# An antibody Fv against a thioredoxin domain-containing protein

The target was a thioredoxin domain-containing protein from Eubacteriales.

Target sequence: MPITVTNQNFSRIIFSGPNPVLLYFSSPENEISRRQDTILRLFAHEHPEIVIGRINTRKEPSLAAMYGIETIPSIKIFKNGKCTATAAGLQDKPQISRLLIQ

Starting Fv, with heavy (HC) and light (LC) chains each numbered sequentially: VH: QVQLQQSGPELVKPGVSVKISCKASGYTFTRYLMYWVKQRPGQGLEWIGWISPYNGNTKYNEKFKGKATLTADTSSSTASMQLSSLTSEDSAVYFCARLVSTPSDYWGQGTSVTVSS VL: DIVLTQSPASLAVSLGQRATISCRASESVNSSYGLYVNWYQQKPGQPPKLLIYRTDELESGIPARFSGSGSRTDFTLTINPVEADDVATYYCQQNLFGSLTFGSGTKLEIK

All structures and binding effects here were computed, and would need experiments to confirm them.

## Contacts around the S62 helix

Trial 1, HC L33->N / HC S101->K / LC R54->L, sent predicted binding far below that of the starting design, the current lead. HC L33 had rested against target S62 and M66, HC S101 had grazed N7 and E60, and LC R54 had hydrogen-bonded to the K59 backbone. The variant could not be placed reliably, so its contacts were unknown.

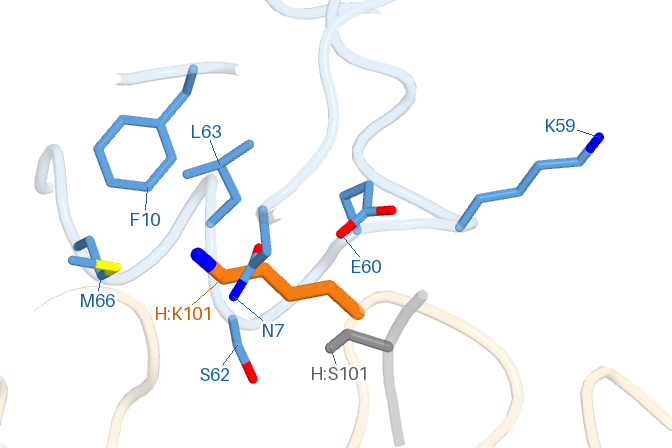
HC S101->K overlaid on the earlier pose near target N7, E60 and S62, with the old side chain gray, the new one orange and target residues blue. Only one of the repeated predictions is pictured each time, with dashes for its possible hydrogen bonds; the description keeps to bonds found in a majority of the models.

In trial 2, LC Y33->M / LC N95->K, the modelled grip was much looser than before, with no dependable pose. LC Y33 had lain against target I72, and LC N95 against P61 of the helix. Both replacements were flexible, and lysine may have brought charge where there was little room.

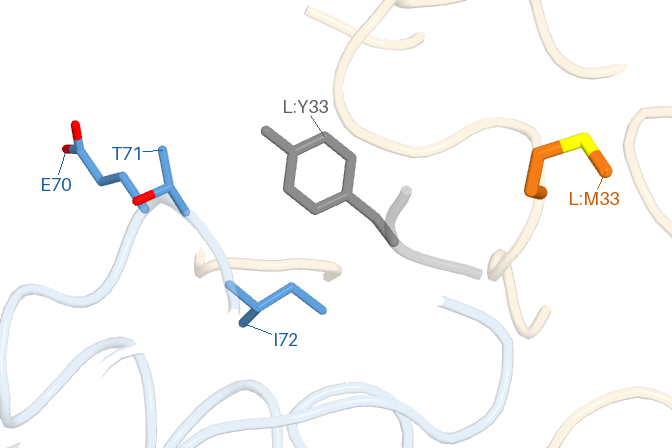
LC Y33->M overlaid on the earlier pose beside target E70, T71 and I72.

The predicted effect of trial 3, HC R31->L / HC L33->F / LC N95->D, was a steep fall in engagement. HC R31 had touched target F10 and bonded to N7 through its backbone, which leucine could in principle also do. Crowding by phenylalanine or charge beside P61 might have mattered, but the pose was too uncertain to tell.

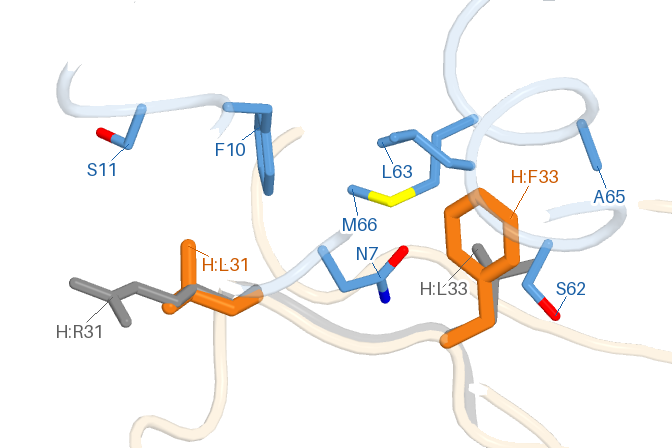
HC R31->L / HC L33->F overlaid on the earlier pose near target N7, F10, S62 and M66.

The binder in trial 4, HC N55->D / LC N95->R, was expected to stick far worse than the current lead and found no settled position. HC N55 had only brushed target M66. Charges of both signs had now accompanied losses at LC 95, suggesting that P61 preferred a neutral neighbor, though other edits were always present.

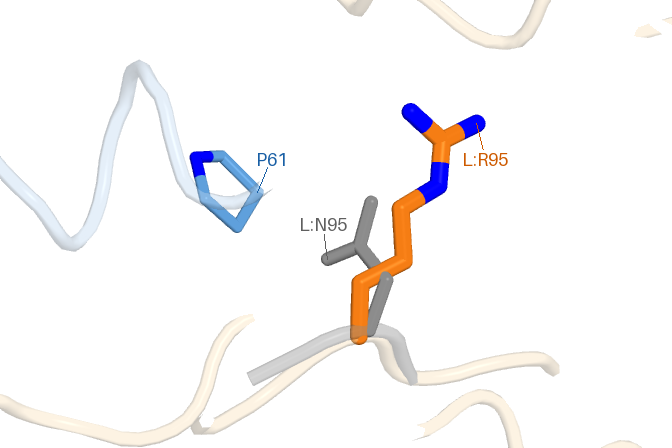
LC N95->R overlaid on the earlier pose beside target P61.

## The R58 and I72 loops

With HC Y35->R / LC F97->A in trial 5, predicted binding dropped sharply and the placement was unresolved. HC Y35 had hydrogen-bonded to target S62, while LC F97 had covered T57, I69, E70 and I72. Alanine was presumably too small to cover that partly nonpolar patch.

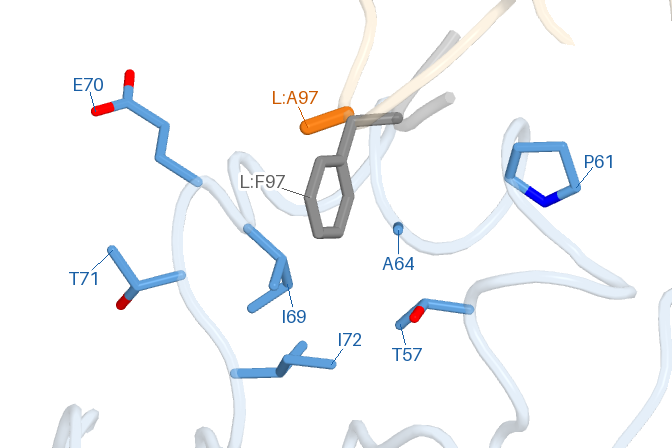
LC F97->A with target T57, I69, E70 and I72.

Trial 6, LC G34->Y / LC Y36->W, gave a much looser computed grip. LC 34, formerly just reaching target R58, now leaned on E29, and LC S32 gained a hydrogen bond to N30. However, LC 36 kept R58 but lost K59, LC R54 lost its K59 backbone bond, and LC N95 left P61. The added bulk may have displaced these neighbors.

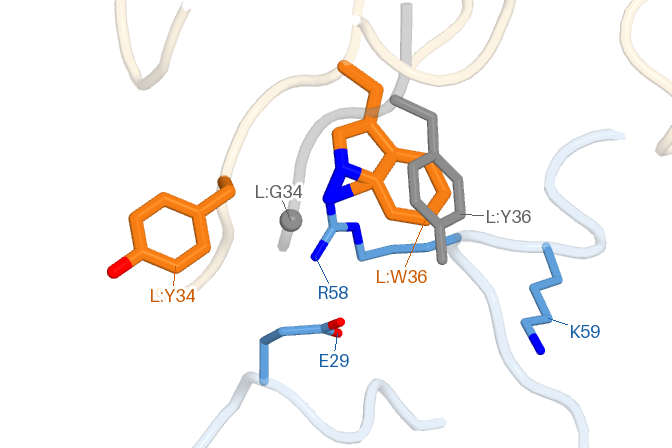
LC G34->Y / LC Y36->W with target E29, R58 and K59.

In trial 7, HC L33->G / LC S31->V / LC Y33->I greatly reduced predicted engagement, leaving no trustworthy pose. Glycine removed the side chain that had met target S62 and M66, and isoleucine replaced the ring beside I72. LC S31 had made no lasting contact, so those lost surfaces seemed likelier causes.

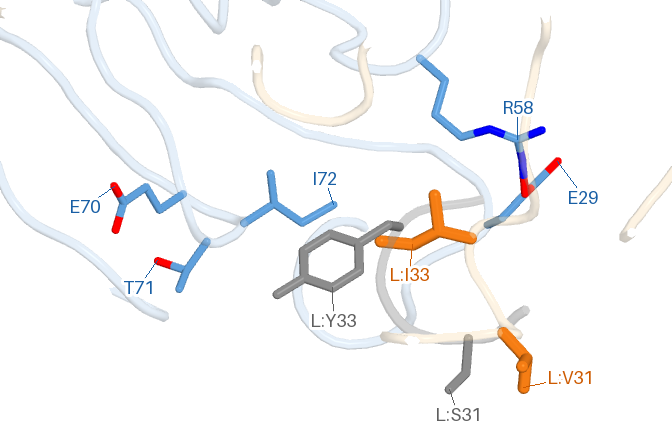
LC S31->V / LC Y33->I with target E29, R58 and I72.

The trial 8 binder, bearing LC Y33->R / LC Y36->N, was predicted to stick worse than the current lead. LC R33 gave up target I72, bonded to the E29 backbone and used its own backbone to bond to R58, but lay near the like-charged target R34. LC N36 traded packing on R58 and K59 for an R58 backbone bond, and the HC L99 backbone bonded to S62. Repulsion and lost packing plausibly outweighed the new hydrogen bonds.

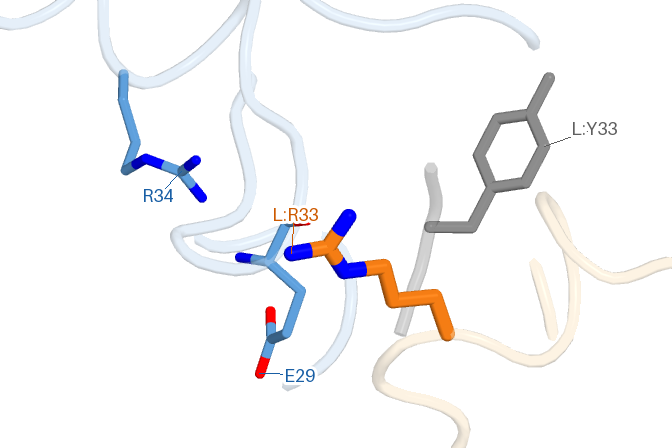
LC Y33->R near target E29 and R34, with the old binder overlaid on the new pose.

Predicted binding fell a long way in trial 9, HC Y35->S / LC L35->T / LC F97->H, and no clear pose emerged. Serine probably could not span tyrosine's distance to target S62, and histidine offered I69 and I72 a more polar ring. LC L35 had scarcely met R58.

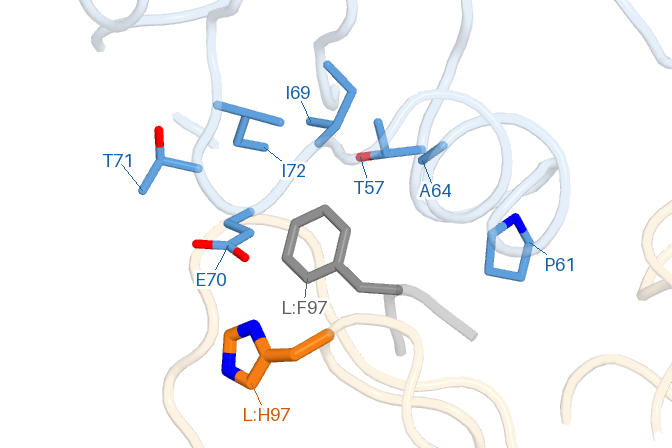
LC F97->H with target T57, I69, E70 and I72.

## The F10 and M66 surface

For trial 10, HC R31->Y / HC L33->T / HC Y54->N, the expected grip was far looser and the pose indeterminate. Tyrosine put a rigid ring near target F10. Both HC L33 and HC Y54, which had lain against M66, became smaller and more polar, probably a poor match for methionine.

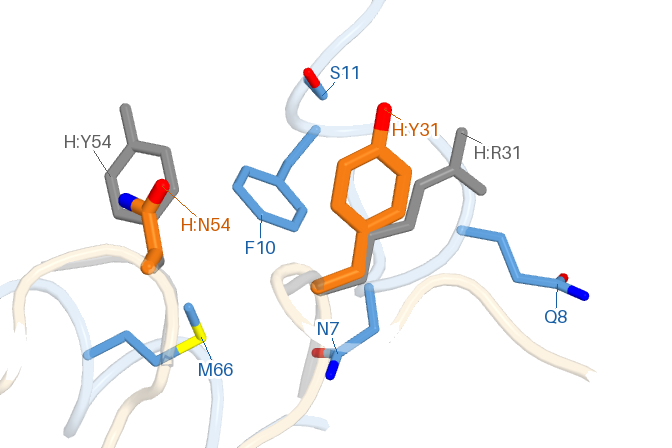
HC R31->Y / HC Y54->N overlaid on the earlier pose near target N7, F10 and M66.

Trial 11, HC R31->N / HC Y54->L, improved predicted engagement, and the variant became the current lead. HC N31 preserved the backbone bond to target N7 and the F10 contact, while HC L54 touched F10 as well as M66. The HC L99 backbone also bonded to S62, and HC S101 to the K59 backbone. Leucine appeared to suit this nonpolar surface, though the edits were not tested separately.

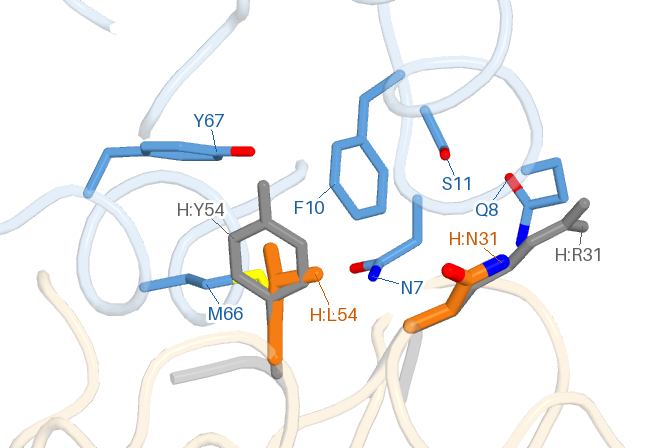
HC R31->N / HC Y54->L with target N7, F10 and M66.

## CDR-H3 and the surrounding loops

The binder in trial 12, HC W50->F / HC V100->M / LC F97->V, was modelled as sticking far worse than the current lead. HC 50 still met target A65. HC 100, previously just skimming N7, contacted P61 and S62 and made backbone bonds to S62, while HC N31 added bonds to N7, Q8 and S11. However, LC 97 retained only E70, HC Y35 and HC L99 lost their S62 bonds, and HC K59 lost its salt bridge to target E70. Shrinking the aromatic side chains may have been costly.

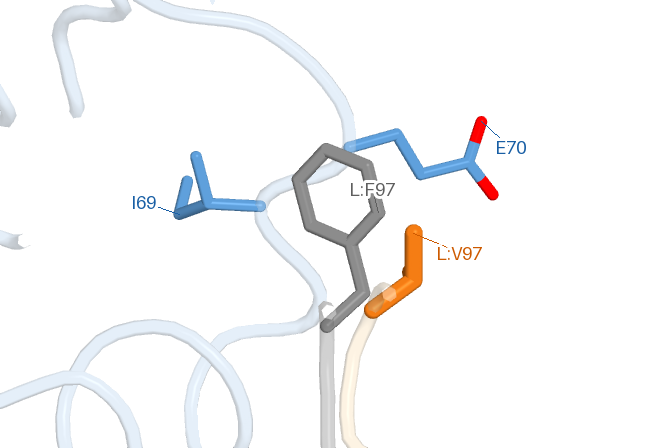
LC F97->V beside target I69 and E70, with the old binder overlaid on the new pose.

In trial 13, HC S52->A / HC V100->H / LC S31->D raised predicted binding, and all were carried forward into the current lead. The pose shifted, and HC H100 bonded backbone to backbone with target S62. HC 52 still only skirted M66, and LC 31 still lacked a stable contact. The HC N31 gains and the HC Y35, K59 and L99 losses matched trial 12, so they could not explain the opposite outcome. In this pose LC Y33 covered the patch around I72, where LC F97 now touched only E70.

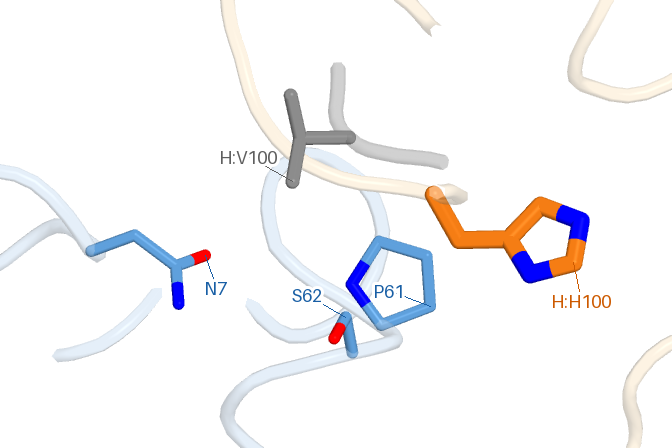
HC V100->H with target N7, P61 and S62.

Trial 14, HC S101->Y / LC Y36->N, left the predicted grip much looser. HC 101 extended from target N7 to S62, and HC N57 bonded to the M66 backbone. LC 36 kept a hydrogen bond to R58 but stopped packing against it. Bonds from HC N31 to Q8, the HC H100 backbone to S62 and the HC T102 backbone to E60 disappeared, suggesting that the new ring disturbed CDR-H3.

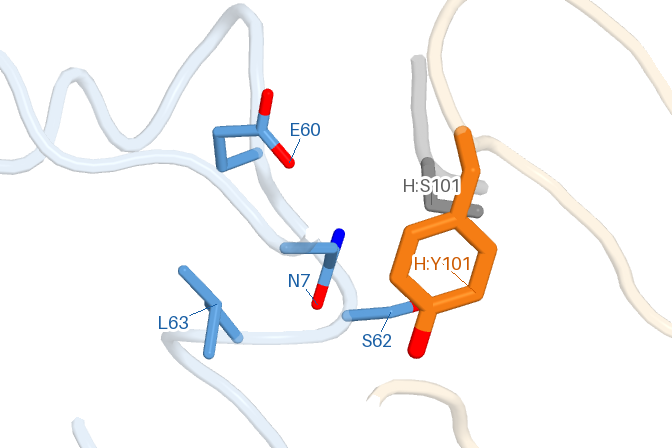
HC S101->Y with target N7, E60 and S62.

## Packing on F10, M66 and I72

Computed engagement was heavily reduced in trial 15, HC L33->F / HC L54->V / HC S101->T, with no credible pose. HC L33 had fitted against target S62 and M66, HC L54 against F10, and HC S101 against N7. The edits largely preserved polarity, hinting that shape mattered too.

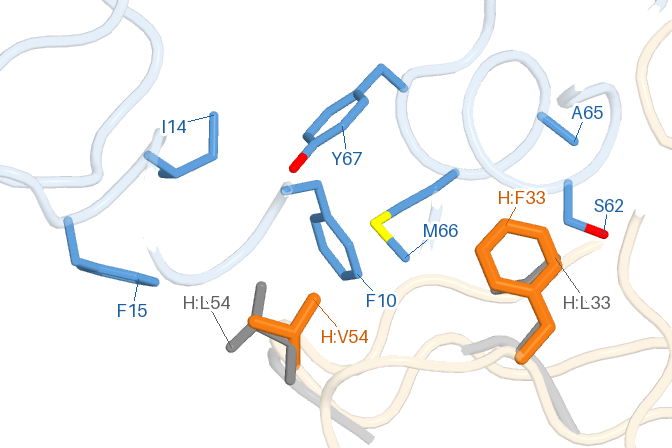
HC L33->F / HC L54->V with target F10, S62 and M66.

With HC L54->R / LC Y33->F in trial 16, the binder was predicted to stick far worse and could not be positioned with confidence. Arginine put charge where leucine had met target F10. LC Y33 had spanned T57 and I69 through I72, with a backbone bond to R58. Phenylalanine lacked only its hydroxyl, making arginine the likelier, though unproven, cause.

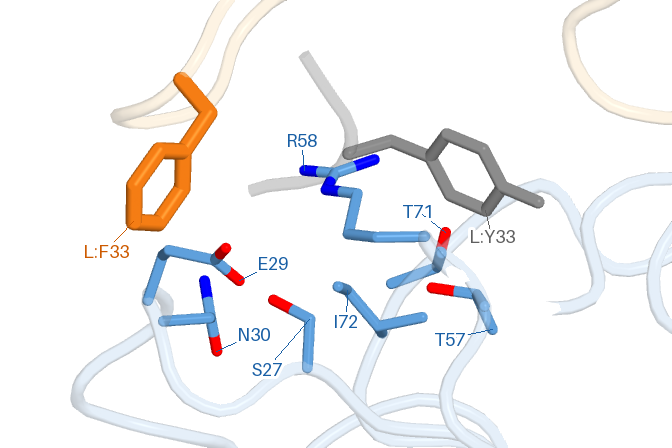
LC Y33->F overlaid on the earlier pose near target T57, R58, T71 and I72.

## The interface as a whole

The best design came from trial 13 and carried HC R31->N / HC S52->A / HC Y54->L / HC V100->H / LC S31->D. Its predicted binding was far better than at the start, with a confidently modelled interface.

Final Fv: VH: QVQLQQSGPELVKPGVSVKISCKASGYTFTNYLMYWVKQRPGQGLEWIGWIAPLNGNTKYNEKFKGKATLTADTSSSTASMQLSSLTSEDSAVYFCARLHSTPSDYWGQGTSVTVSS VL: DIVLTQSPASLAVSLGQRATISCRASESVNDSYGLYVNWYQQKPGQPPKLLIYRTDELESGIPARFSGSGSRTDFTLTINPVEADDVATYYCQQNLFGSLTFGSGTKLEIK

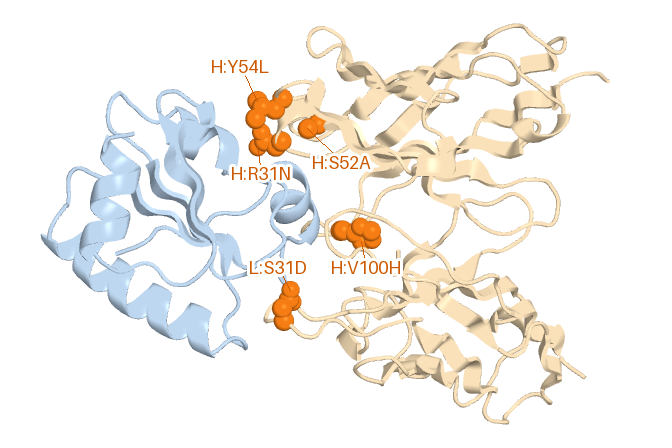
The final complex, with the target pale blue, the binder pale orange and the changed side chains as orange spheres.

Every trial combined edits, so preferences at single positions remained inferences. The predictions favored a small polar side chain at HC 31 for target N7, Q8 and S11, leucine at HC 54 for F10, leucine at HC 33 for S62 and M66, and tryptophan at HC 50 for A65. In CDR-H3 they favored HC H100 with its backbone facing S62, a small HC S101 against N7, and HC T102 hydrogen-bonding to E60. On the light chain they favored tyrosine at LC 33 over the I72 patch, phenylalanine at LC 97 beside E70, and LC S32, Y36 and R54 bonding to R58.

They disfavored charge at HC 54 or LC 95, positive charge near target R34, added bulk at HC 101, LC 34 or LC 36, and trading broad packing for scattered hydrogen bonds.